The starting design was a nanobody of 126 residues directed at a DUF2203 family protein from Actinomycetota, or possibly one domain of it. All structures and effects on binding described here came from computational prediction, and none was measured. Residues are numbered sequentially along each chain, not by an antibody scheme.

Target: MSEEEEKPIRHFSAEEANALLPSVAPLVEELRDAHALMEERQDEVTESIPTNGGGAVHREFREATSRAAKALGGLEELGLVVRDPSSGLVDFPAVREGQEVFLCWRLGEPSVAWFHPPETGFAGREPL

Starting design: QVQLVESGGGLVQAGDSLRLSCAASGRTYIISAMAWFRQAPGKEREFVAAIGRLLPPPYYADSVRGRFTISKDNAKNTVNLRMNSLKSEDTAIYYCAAIRRSAIDGVTDPENYNYWGQGTQVTVSS

Computed backbone of the complex, before any changes:
Amino acid sequence: MSEEEEKPIRHFSAEEANALLPSVAPLVEELRDAHALMEERQDEVTESIPTNGGGAVHREFREATSRAAKALGGLEELGLVVRDPSSGLVDFPAVREGQEVFLCWRLGEPSVAWFHPPETGFAGREPL
Amino acid sequence: QVQLVESGGGLVQAGDSLRLSCAASGRTYIISAMAWFRQAPGKEREFVAAIGRLLPPPYYADSVRGRFTISKDNAKNTVNLRMNSLKSEDTAIYYCAAIRRSAIDGVTDPENYNYWGQGTQVTVSS
Repeated sequence: MSEEEEKPIRHFSAEEANALLPSVAPLVEELRDAHALMEERQDEVTESIPTNGGGAVHREFREATSRAAKALGGLEELGLVVRDPSSGLVDFPAVREGQEVFLCWRLGEPSVAWFHPPETGFAGREPL
Repeated sequence: QVQLVESGGGLVQAGDSLRLSCAASGRTYIISAMAWFRQAPGKEREFVAAIGRLLPPPYYADSVRGRFTISKDNAKNTVNLRMNSLKSEDTAIYYCAAIRRSAIDGVTDPENYNYWGQGTQVTVSS
């Protein structure tokens, strides 16, 4: 495969990441909600007998999946990395002292105030 | 920026099981879905199964549904294909592939996949 098709990774400053939170937070909330509904309906879909047109449970599963995909796509278009839809955890790719790191934000936090290297994740995050 | 390496292929008898693994390395956080495709001699590459990094459920080609199971281990950045009840028509080179886009639509089309492994041979004798 050609590397010419690969898009560059956007890197954020803390200021840029914080400026995006009003746009990011609603998408993260939608993703969390849609993902939870999708998972709830997934078990019901796998246990049901298909009917003409799939019935209400199959329709609700498809709608929840579509909502989750749309929210996830919106976040990825902004350049974010979604880590955990259930808790609303996202990372902003960044560069610190010449090294790739992630600025870390979870739904409910007032600002982007943490970072971590790629290998440690949320548990190893440090204050900016 | 992503490398994929398959393993687990081999020669087995019809009715046997086999487990394929695909390990992703590099900037794996840009992957939205991973899939298995296969190609028999003289045939086009065909979709086998796919799974999203964040958005299950898995997808299966009709010819393998109920016999093959795709699963993921996000901690190890691996995707596995457990193949049960193998038939001679399952003989092919199996390729791991990965896609950057978040959309689940088009996961069966090989032209949508940005990264490919080198393939692993599965041969099912009768």

The binder's CDR2 lay against the target's helices, with L55 on target M38, A68, A69 and L72, P56 on M38 and P57 on F61. Beside them, binder L54 reached target L72, V82 and P85. In CDR1, Y29 rested on target strand residues V81 and F102, and R27 paired with target E100. CDR3 touched target L72 and the target's N-terminal segment.

## Variant 1: R27P+P56A+Y113W+Y115F

Binder R27 had touched target I9 as well as E100, P56 had met target M38, and Y115 had hydrogen-bonded to target E6. Y113 had no stable partner. The variant's affinity was estimated to be far lower than that of the starting design, which remained the running best. No reliable pose emerged, so the loss could not be traced to any one change.

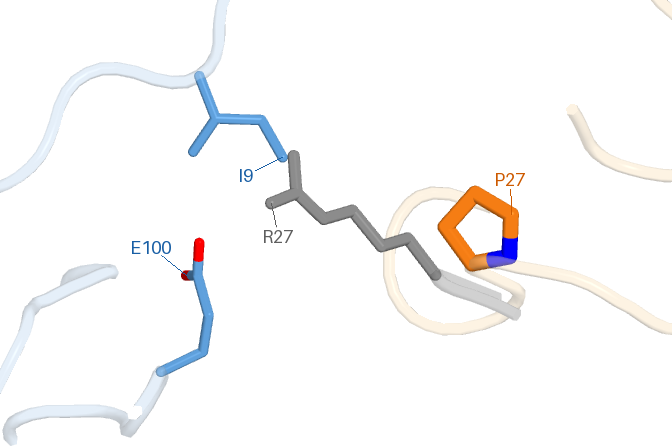
R27P is shown near target I9 and E100, with the old side chain gray, the new one orange and target residues blue. Dashes in these pictures mark polar contacts in a single prediction; only those that persist from model to model count as bonds in the text.

## Variant 2: G52H+R101K

Binder G52 had made no lasting contact, and R101 had only grazed target E76. The predicted verdict was a greatly improved binder, and both changes were carried forward.

H52 merely brushed target L72, and K101 found no regular partner. Nearby, however, the backbone of binder L54 gained a hydrogen bond to target H35, while P56 reached target Q42 and P57 target T46. Replacing a flexible glycine may have settled CDR2 against the helices, although neither change was tested alone.

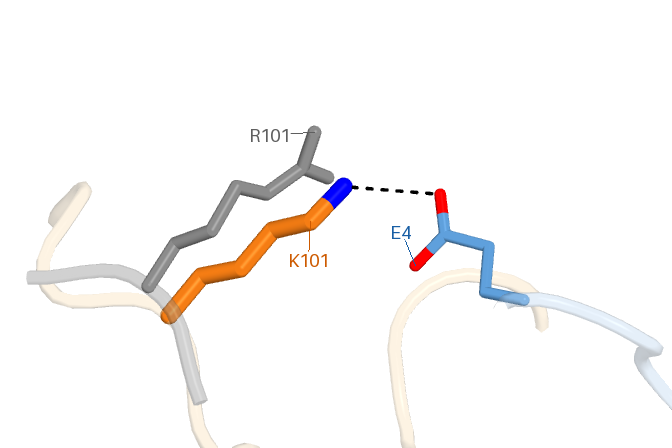
R101K is shown with target E4.

## Variant 3: P57L+S102V

Binder P57 had rested on target T46 and F61, and S102 had hydrogen-bonded to target E76. The variant was predicted to bind about as strongly as the running best, and was not kept.

L57 spread over target M38, F61 and T65, but V102 made no consistent contact. Binder R53 and R100 also lost hydrogen bonds to the target backbone. New nonpolar packing may have been offset by the lost polar contacts.

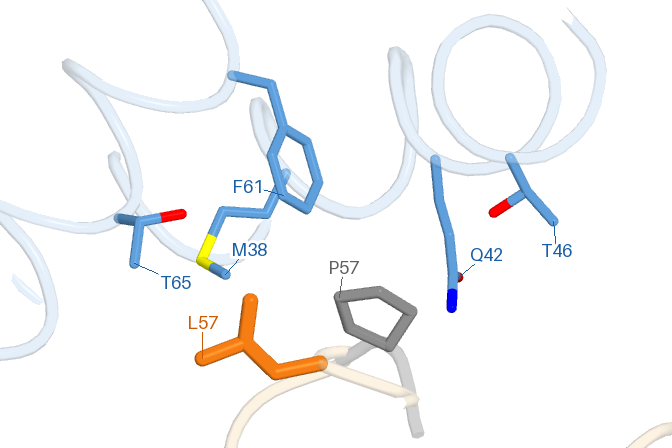
P57L is shown among target M38, Q42, T46, F61 and T65.

## Variant 4: Y29F+L54F

Binder Y29 had lain on target V81 and F102, and L54 against target L72, V82 and P85. As a result of Y29F+L54F, predicted affinity was lost, and the variant was set aside.

Both phenylalanines kept the old partners, with F29 adding target I9 and F54 adding target R83. Yet binder R53 lost its hydrogen bond to the backbone of target V82, and P57 left target T46. The bulkier ring at 54 may have nudged CDR2 out of place, though the missing hydroxyl at 29 could also have mattered.

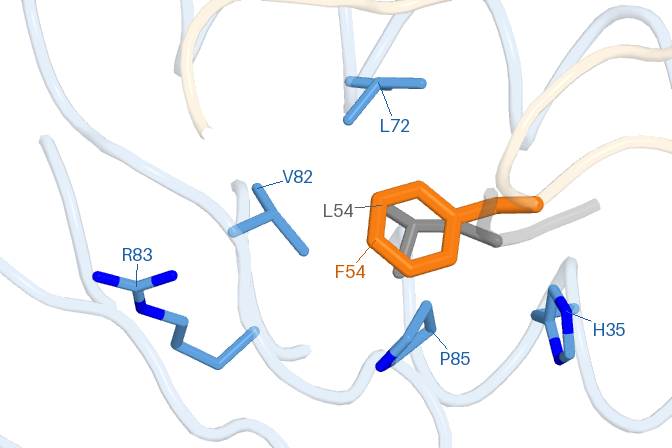
L54F is shown among target H35, L72, V82, R83 and P85.

## Variant 5: I30L+R53L+L55I+Y115D

Binder I30 had skimmed target I9, and L55 had sat on target M38 and A68. R53 had hydrogen-bonded to the backbone of target V82, and Y115 to target E6. The modelled interaction lost strength against the running best, and the changes were dropped.

L30 settled on target I9, and I55 added target L72, but L53 and D115 held no partner. The added packing perhaps failed to repay the lost hydrogen bonds. Aspartate may also have been a poor neighbor for the target's acidic N-terminus.

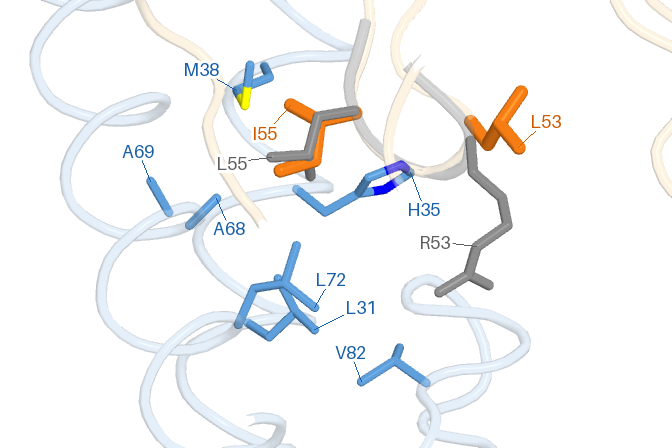
L55I and R53L are shown with target H35, M38, A68, L72 and V82.

## Variant 6: R27N+I30Y+R53I+P56I

Binder R27 had paired with target E100, I30 had brushed target I9, R53 had bonded to the backbone of target V82, and P56 had touched target M38 and Q42. The changes made predicted binding much weaker and were discarded.

Y30, I53 and I56 all found packing partners, while N27 found none. However, the pose shifted, and binder L54 lost target H35, V82 and P85. Removing the proline may have loosened the loop that positioned L54, though any of the changes could have contributed.

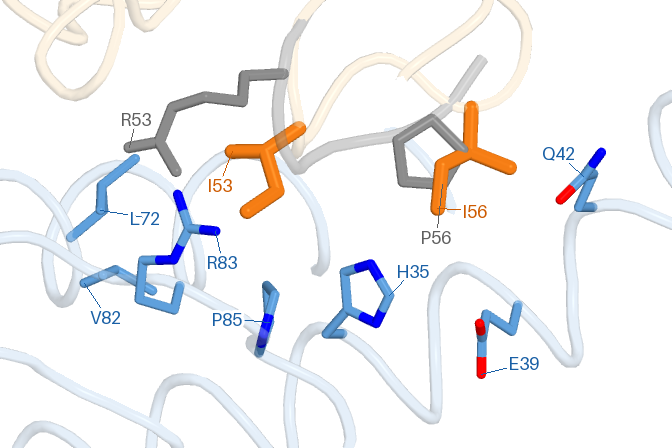
P56I and R53I are shown with target H35, E39, Q42, V82 and P85.

## Variant 7: A33V+P57L+S102V+A103R

Binder A33 and A103 had lacked stable contacts, P57 had met target T46 and F61, and S102 had bonded to target E76. Affinity was estimated to be higher than that of the running best, and all four changes were adopted.

L57 again covered target M38, F61 and T65. This time V102 packed against target L72, G73 and E76, binder I104 reached target A69, and the P56 backbone bonded to target Q42. The gain came despite the loss of R27's salt bridge and R53's hydrogen bond. Only A33V+A103R distinguished this design from variant 3. Neither new residue held a target contact, so one or both may have helped by positioning the loops.

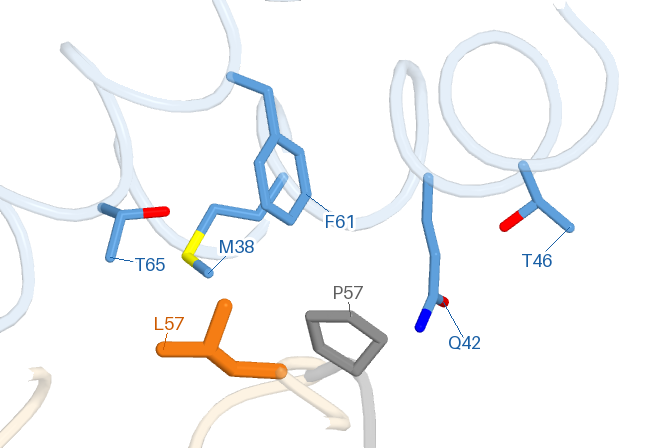
P57L is shown with target M38, Q42, T46, F61 and T65.

## Variant 8: R100K

Binder R100 had made only a glancing contact with target E5. The predicted verdict was an equivalent binder, and arginine stayed.

K100 had no lasting partner, and binder R27 exchanged its packing on target I9 for the salt bridge to target E100. Swapping one positive side chain for another at the rim apparently mattered little.

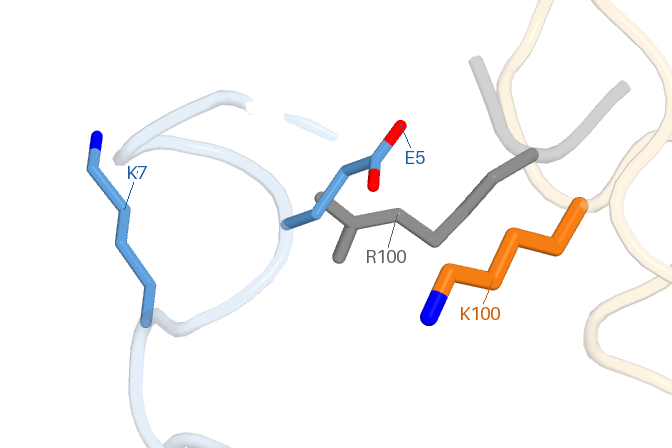
R100K is shown near target E5 and K7.

## Variant 9: P58T

Binder P58 had lightly touched target Q42. The variant was predicted to bind more strongly, and it became the running best.

T58 made no persistent contact. Binder R27 regained its salt bridge to target E100, but that had also happened in variant 8 without benefit, so the contacts did not explain the gain. Threonine may have given the backbone beside L57 useful freedom.

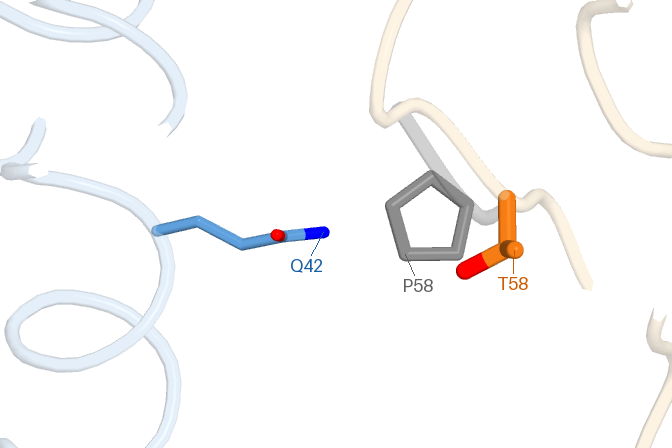
P58T is shown beside target Q42.

## Variant 10: R27Y+Y29V+L55G+R100T

Binder R27 had paired with target E100, Y29 had covered target V81 and F102, and L55 had packed against target M38, A68 and L72. R100 had grazed target E4, E5 and E76. With these changes, much of the predicted affinity was lost, and none was retained.

The binder could not be placed with confidence. Shrinking both Y29 and L55 plausibly stripped nonpolar surface from separate parts of the interface at once.

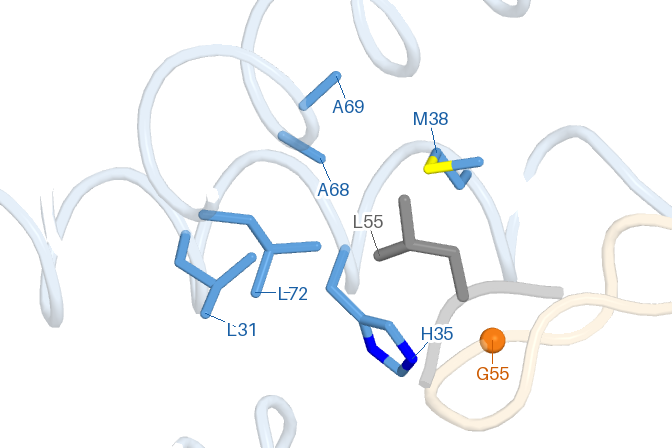
L55G is shown with target M38, A68, A69 and L72, with the variant laid onto the earlier design's pose.

## Variant 11: R53Y+P56K

Binder R53 had just reached target V82. P56 had packed on target M38 and E39, with its backbone bonded to target Q42. The computed interaction lost a great deal of strength, and the running best stood.

The pose moved, neither new residue held a contact, and binder L54 lost its hydrogen bond to target H35. Lysine formed no salt bridge despite the nearby target E39. As in variant 6, changing 53 and 56 together seemed to unseat the loop, but their roles could not be separated.

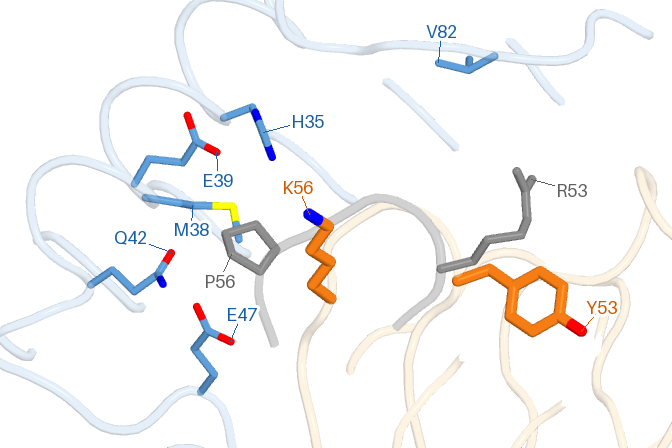
P56K and R53Y are shown with target H35, M38, E39, Q42 and V82.

## Variant 12: L57G

Binder L57 had lain across target M38, F61 and T65. L57G made predicted binding weaker, so leucine was kept.

G57 only brushed target Q42, and the backbone bond from binder P56 to that residue disappeared. This single change suggested that position 57 needed a side chain to cover the nonpolar patch and steady the loop, as both proline and leucine could.

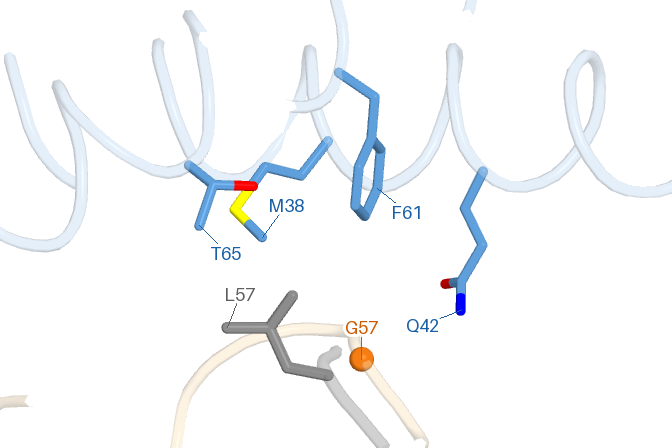
L57G is shown among target M38, Q42, F61 and T65.

## Variant 13: L55E+L57I

Binder L55 had packed against target M38, A68 and L72, and L57 against target M38, F61 and T65. Affinity was estimated to be far lower than that of the running best, and the pair was rejected.

No dependable pose was found. The likelier cause was glutamate, since burying a charge among nonpolar groups is costly, but isoleucine's different branching was not tested separately.

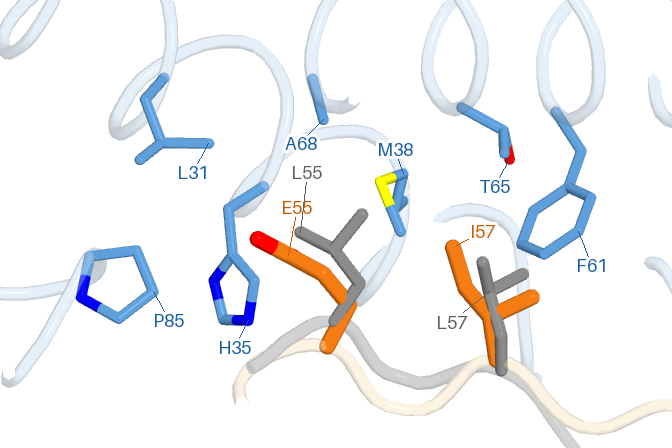
L55E and L57I are shown with target L31, M38, F61, T65 and A68.

## Variant 14: R27M+K101Y

Binder R27 had formed the salt bridge to target E100, and K101 had skimmed target E76. The prediction was for an equivalent binder, and the running best was unchanged.

M27 rested on target I9, while Y101 packed on target K7 and E76 and bonded to the K7 backbone. Either these contacts compensated for the salt bridge, or that bridge had been worth little.

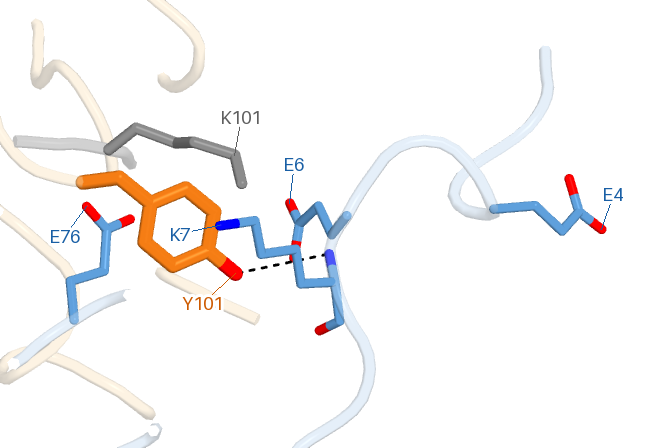
K101Y is shown with target E4, E6, K7 and E76.

## Variant 15: Y29I+L54V+L55T+I104L

Binder Y29 had covered target V81 and F102, L54 target L72, V82 and P85, L55 target M38, A68 and L72, and I104 target T65 and A69. The variant was expected to bind far less strongly and was not taken forward.

Its placement was uncertain, leaving no contacts to interpret. Smaller side chains at 29, 54 and 55 may have fallen short of their nonpolar partners.

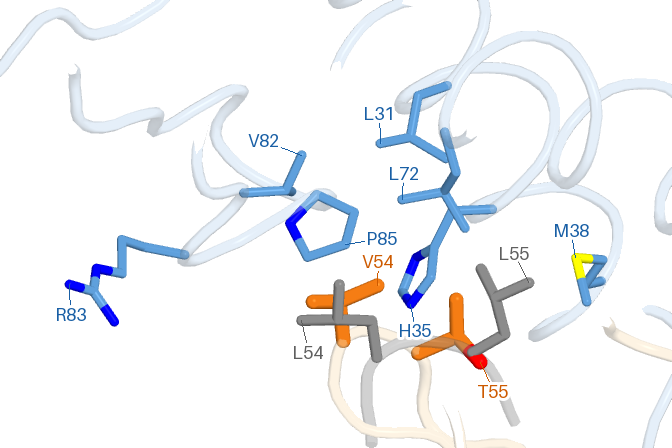
L54V and L55T are shown with target H35, M38, L72, V82 and P85.

## What the predictions favored

The best design overall was variant 9, which carried A33V+G52H+P57L+P58T+R101K+S102V+A103R. Its interface was modelled with confidence, and its predicted binding was far stronger than that of the start.

Final design: QVQLVESGGGLVQAGDSLRLSCAASGRTYIISVMAWFRQAPGKEREFVAAIHRLLPLTYYADSVRGRFTISKDNAKNTVNLRMNSLKSEDTAIYYCAAIRKVRIDGVTDPENYNYWGQGTQVTVSS

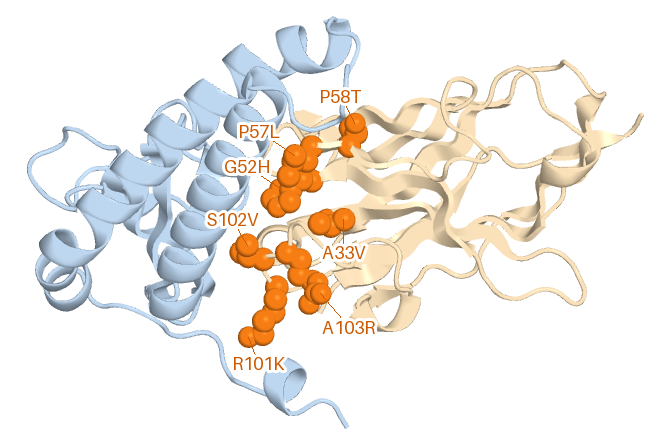
The final complex is shown with the target pale blue, the binder pale orange and the side chains that differ from the start as orange spheres.

The predictions favored a largely nonpolar CDR2 against the target's helices. Binder L54 and L55 covered the surface around target M38, A68, L72 and V82, with P56 beside them and L57 on target F61 and T65. Backbone hydrogen bonds to target H35 and Q42 accompanied this packing. On the flanks, aromatic Y29 lay on target V81 and F102, and aliphatic V102 and I104 lay along the target helix from T65 to E76.

The rim was more tolerant, accepting lysine at binder position 100 and uncharged residues at 27 and 101 together. Predicted gains also involved residues with little target contact, which suggested that loop shape mattered.

The predictions disfavored glycine at binder position 57. On evidence from combined changes only, they also argued against small or charged residues at 55, resizing L54, shrinking Y29, and replacing P56 or R53.